# Changing a nanobody's long loop against a cyanobacterial beta domain

The surface this nanobody covered was a patch of beta strands and neighbouring loops, where tryptophan and tyrosine rings sat among small polar residues and lysines. It belonged to a von Hippel-Lindau disease tumour suppressor beta domain-containing protein from Nostocales, possibly just one domain of the full protein. All structures and binding effects here were computed, and none has been tested by experiment.

Target: MLKFTHFNLAIISSTWLSCTISAGVPAANAQSKQCESEFVSISRSGKIATEITFINQRNASVRLYWLDYSGQRKFYALIAPSNRITQSTYVTHPWVITDSKNNCLGVYYPDGQPRIVEIL

Starting nanobody: EVQLQASGGGLVQAGGSLRLSCAASGRTFSTYIMAWFRQAPGKEREFVTAINGSGDDTSYTDSVKGRFTISRDNAKNTVYLEMNSLKPEDTAVYYCATPRLPNPPVPIYEEMYAYWGQGTQVTVSS

Residues are numbered sequentially along each chain, without an antibody numbering scheme. In the starting model, the binder's Asp57, in CDR2, formed a salt bridge with the target's Lys74. The other contacts came from the long CDR3 loop, between Leu101 and Met112. Every change below was made to the binder, and each variant was built from and compared with the best design so far.

1. With leucine 101 changed to methionine and proline 105 to arginine, the binder was predicted to bind far less avidly. Leu101 had rested against the target's Ala49 and Ser88, and Pro105 among its Trp66, Thr89, Tyr90 and Trp95. The variant had no reliable bound model. A long, charged arginine may have suited that aromatic cluster poorly, but either change could have been responsible.

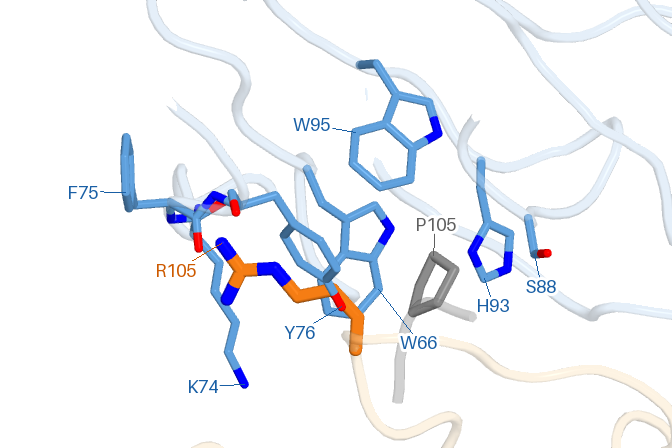
Proline 105 to arginine, overlaid on the earlier pose near the target's Trp66, Tyr76 and Trp95, with the old side chain gray, the new one orange and target residues blue. Only one of the repeated predictions is pictured each time, with dashes for its possible hydrogen bonds; some don't hold up in repeat predictions, and the text doesn't count them.

2. Changing leucine 101 to glycine drew a verdict of a large predicted loss. Glycine has no side chain to lay against the target's Ala49 and Ser88, and it loosens the backbone as well. No convincing complex emerged, which suggested that the leucine helped anchor this end of the loop.

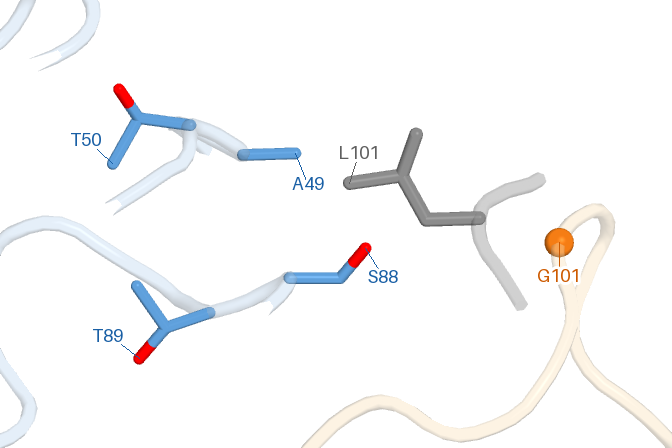
Leucine 101 to glycine, beside the target's Ala49, Thr50, Ser88 and Thr89.

3. It seemed from the modelling that asparagine 103 to phenylalanine left affinity much lower. Asn103 had hydrogen-bonded to the target's Gln87 through its backbone, which phenylalanine could in principle also do, so that contact did not explain the result. The binder could no longer be placed with confidence, perhaps because the bulky ring disturbed the loop's shape.

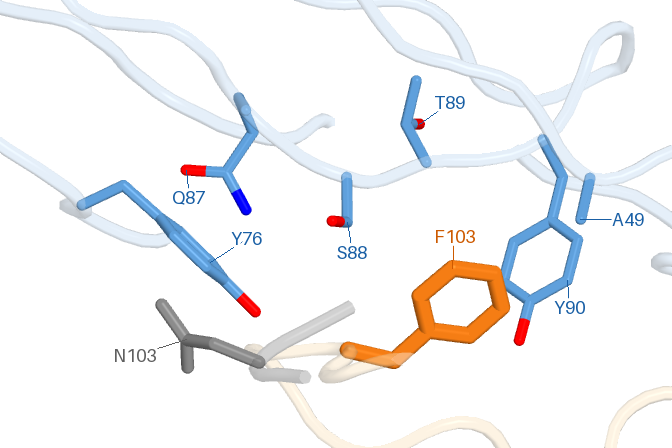
Asparagine 103 to phenylalanine, overlaid on the earlier pose near the target's Gln87, Ser88 and Tyr90.

4. In silico, proline 105 to leucine lowered affinity sharply, and the binding mode became uncertain. Leucine kept the position hydrophobic, but that was apparently not enough. Proline's compact ring both restrains the backbone and sits well against aromatic faces like the target's Trp66 and Trp95, and a branched, mobile side chain may have done neither job.

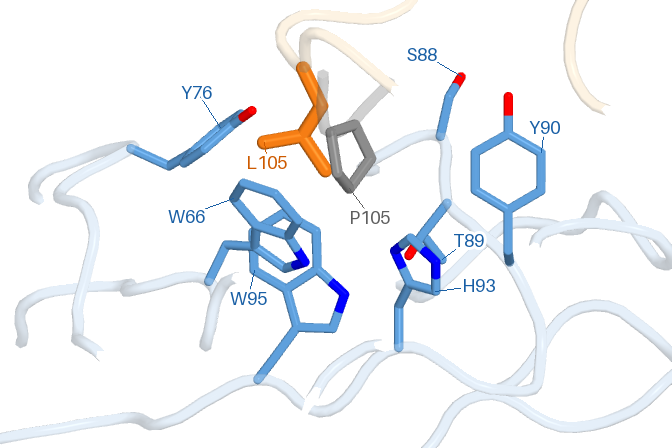
Proline 105 to leucine, overlaid on the earlier pose near the target's Trp66, Tyr90 and Trp95.

5. The predicted affinity of the variant with asparagine 103 changed to alanine and proline 105 to lysine came out far behind. Alanine could still have offered its backbone to the target's Gln87, while lysine brought a flexible, charged chain to the spot among the tryptophans. With two changes and no dependable structure, the blame could not be divided.

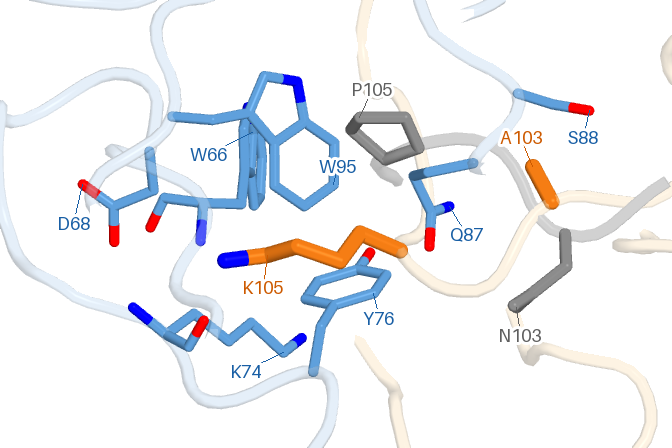
Proline 105 to lysine and asparagine 103 to alanine, overlaid on the earlier pose near the target's Trp66, Gln87 and Trp95.

6. With isoleucine 108 changed to phenylalanine and methionine 112 to histidine, the binder was expected to hold the target much more weakly. Ile108 had leaned on the target's Tyr69, and Met112 had lain across Ser45, Gly46 and Tyr90. Both aliphatic side chains became rigid rings, either of which may have fitted badly. The modelling did not settle on a bound position.

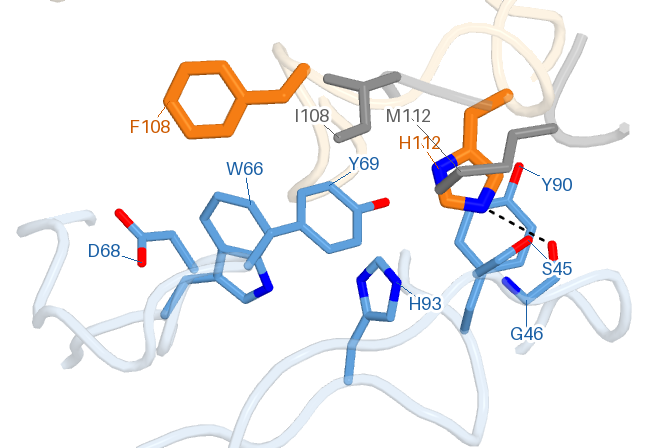
Methionine 112 to histidine and isoleucine 108 to phenylalanine, near the target's Ser45, Gly46, Tyr69 and Tyr90.

7. For leucine 101 to glycine together with proline 105 to aspartate, the computed verdict was a heavy loss, with no trustworthy complex. Burying a carboxylate against the target's tryptophans would ordinarily be costly. However, the glycine had already done great damage alone, so this variant said little about aspartate.

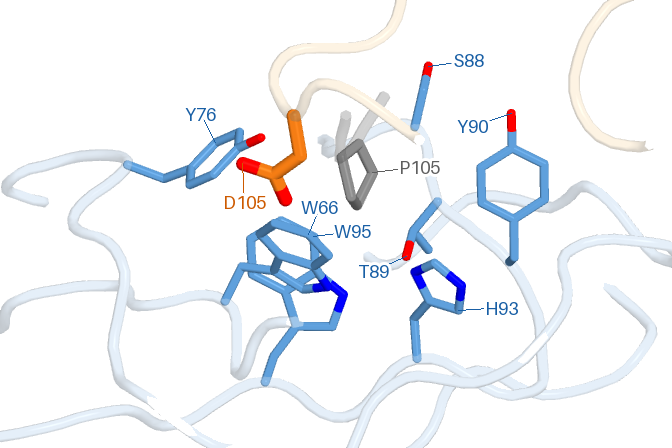
Proline 105 to aspartate, overlaid on the earlier pose near the target's Trp66, His93 and Trp95.

8. Proline 105 to alanine appeared to leave predicted affinity far lower. Alanine was unlikely to crowd the target's Trp66, Thr89, Tyr90 or Trp95, yet the binder still found no well-defined position. Excess bulk therefore could not be the whole story here, and the ring's contact surface or its backbone restraint probably mattered.

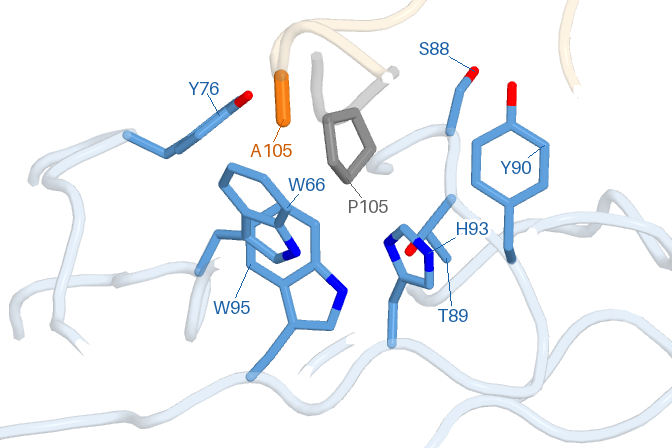
Proline 105 to alanine, overlaid on the earlier pose near the target's Trp66, Thr89, Tyr90 and Trp95.

9. In silico, proline 104 to phenylalanine lowered affinity, plainly though less severely than the earlier changes. Pro104 had touched the target's Tyr90. Phenylalanine might in principle stack with a tyrosine, but no credible bound structure showed it doing so. The large ring may simply have lacked room.

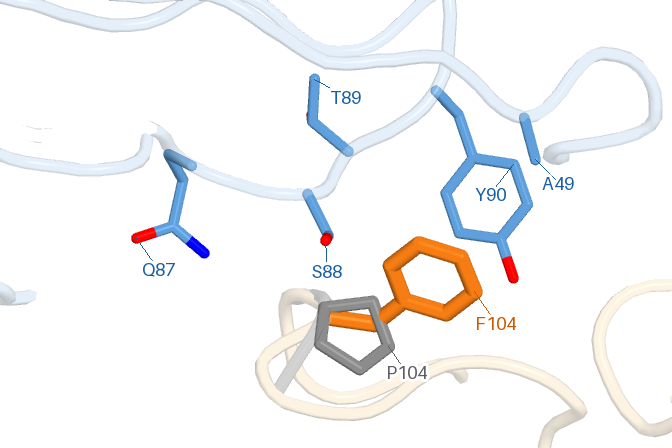
Proline 104 to phenylalanine, beside the target's Gln87, Ser88 and Tyr90.

10. Set against the best design so far, the proline 105 to phenylalanine variant came out well behind in predicted affinity, and its placement was unresolved. Even an aromatic side chain did not replace proline among the target's aromatic rings. With alanine and leucine, that pointed to a need for proline's particular shape.

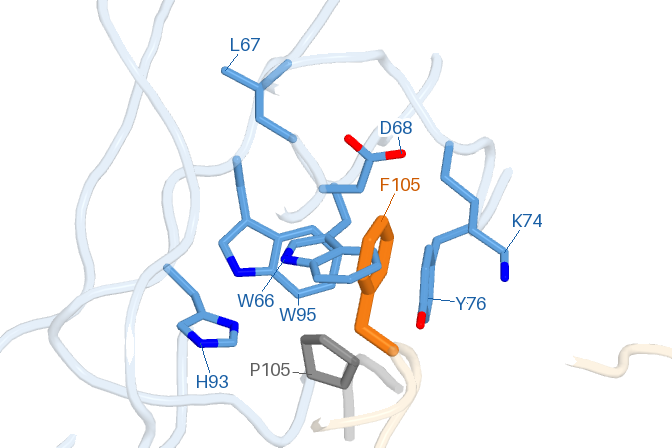
Proline 105 to phenylalanine, overlaid on the earlier pose near the target's Trp66, Tyr76 and Trp95.

11. With methionine 112 changed to threonine, the modelled binder bound far less avidly. Methionine's long, pliable chain had reached the target's Ser45, Gly46 and Tyr90. Threonine, short and polar with a branch close to the backbone, probably could not span that surface, although no firm structure was available to check.

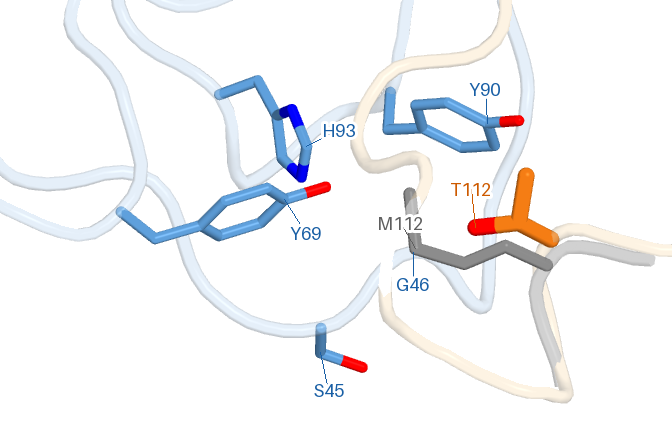
Methionine 112 to threonine, overlaid on the earlier pose near the target's Ser45, Gly46 and Tyr90.

12. The verdict on proline 104 to glycine was a plain predicted gain. The position gave up its contact with the target's Tyr90 and formed a backbone hydrogen bond to Tyr76. The binder's Leu101 now also reached Thr89 and Tyr90, and its Pro105 met His93, while Pro102 lost a backbone hydrogen bond to Ser88. Removing the ring may have let the loop settle more comfortably. This variant became the best design so far.

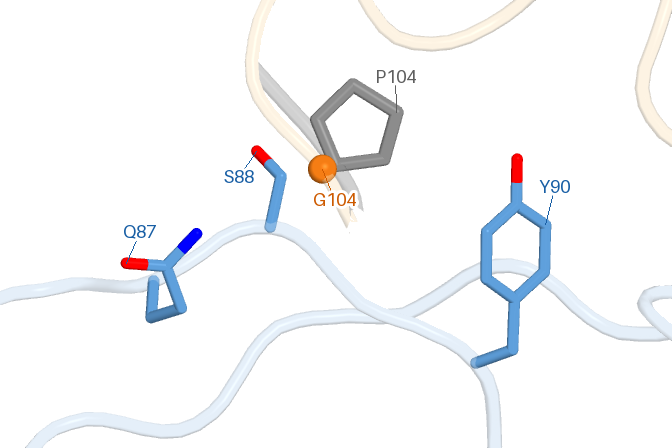
Proline 104 to glycine, beside the target's Gln87, Ser88 and Tyr90.

13. Glycine 104 to valine, combined with valine 106 to isoleucine, seemed to leave computed affinity far higher. Val104 traded the hydrogen bond to the target's Tyr76 for side-chain contact with Ser88 and Tyr90, while Ile106 kept the backbone bond to Tyr69. The binder's Pro102 regained its bond to Ser88, Leu101 exchanged Thr89 and Tyr90 for Thr50, and Pro105 left Tyr90 and touched Tyr76. Valine plausibly filled space without proline's constraint or phenylalanine's bulk, but neither change could be credited alone. Both were carried forward.

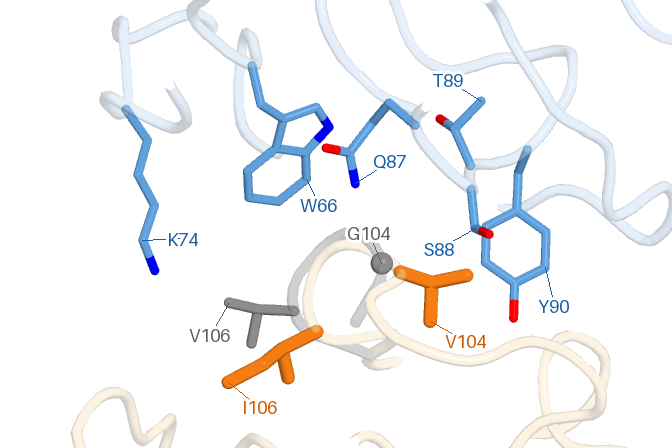
Glycine 104 to valine and valine 106 to isoleucine, near the target's Trp66, Ser88 and Tyr90.

14. In silico, asparagine 103 to glycine plus tyrosine 109 to aspartate reduced affinity greatly. Gly103 kept the backbone bond to the target's Gln87. Asp109 stayed against Ser45 and hydrogen-bonded to it and to the backbone of Gly46, but lost the tyrosine's contact with Tyr69. The binder's Glu111 gained a salt bridge to Lys47, which Met112 also touched, while Leu101 came away from Ala49, Thr50 and Ser88. The new polar contacts apparently did not make up for the lost packing, whichever change was to blame.

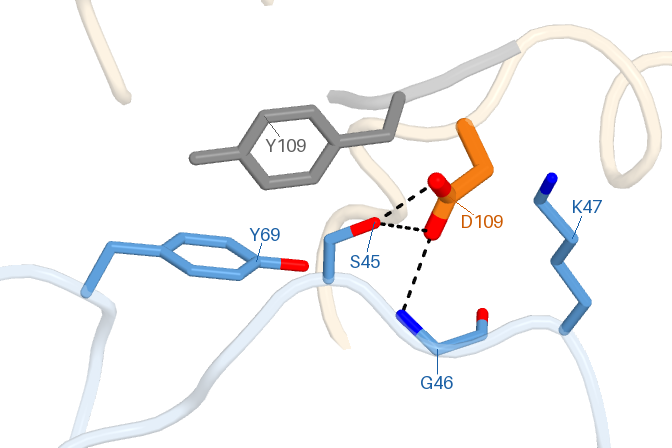
Tyrosine 109 to aspartate, beside the target's Ser45, Gly46, Lys47 and Tyr69.

15. The variant with isoleucine 33 changed to alanine and isoleucine 106 back to valine came out far behind in predicted affinity. Position 33, in CDR1, had no steady target contact before or after, and Val106 kept the backbone bond to the target's Tyr69. Elsewhere, the binder's Leu101 lost Thr50, Pro107 lost Tyr90, and Met112 lost its backbone bond to Tyr90 while touching Gly46. Either larger side chain might have braced CDR3 from within, but the direct contacts offered no explanation.

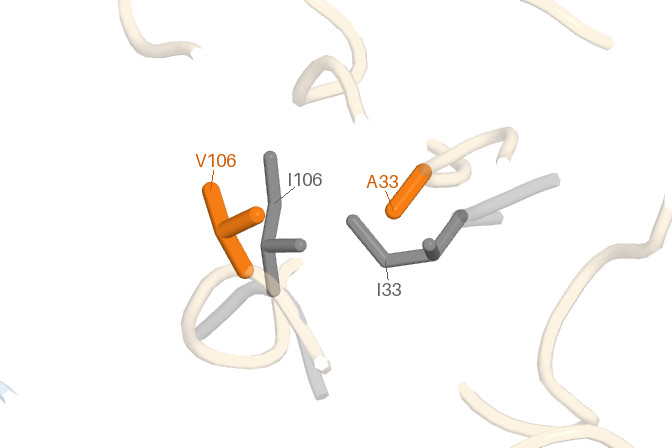
Isoleucine 106 to valine and isoleucine 33 to alanine, with no target residue close enough to be drawn.

The best design overall was variant 13, which differed from the start by proline 104 to valine and valine 106 to isoleucine. It had a confidently modelled interface and was predicted to bind far better than the starting nanobody.

Final nanobody: EVQLQASGGGLVQAGGSLRLSCAASGRTFSTYIMAWFRQAPGKEREFVTAINGSGDDTSYTDSVKGRFTISRDNAKNTVYLEMNSLKPEDTAVYYCATPRLPNVPIPIYEEMYAYWGQGTQVTVSS

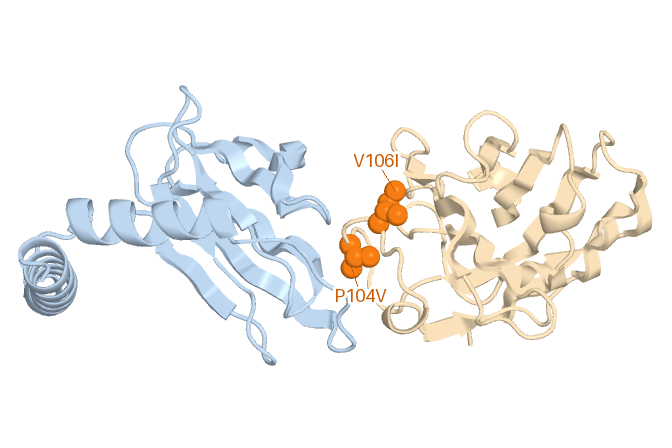
The final complex, with the target pale blue, the binder pale orange and the side chains that differ from the start as orange spheres.

For this target, the predictions favored a CDR3 that laid nonpolar side chains against the surface and made most of its hydrogen bonds through its backbone. They favored proline at 105 against the target's Trp66, Tyr76, Thr89 and Trp95, leucine at 101 over Ala49, Thr50 and Ser88, and methionine at 112 against Tyr90. Position 104 did best with a small side chain or none, and the top pairing was valine there with isoleucine at 106.

The favored design also kept Asn103, Ile108 and Tyr109 (the latter two against the target's Tyr69) and Ile33, though only Asn103 was changed in isolation. The binder's Asp57 salt bridge to Lys74 and Glu111 hydrogen bond to Ser45 were present but never probed. The predictions argued against replacing Pro105, shortening the side chains at 101 or 112, placing phenylalanine at 103 or 104, and giving up nonpolar contact for extra polar bonds.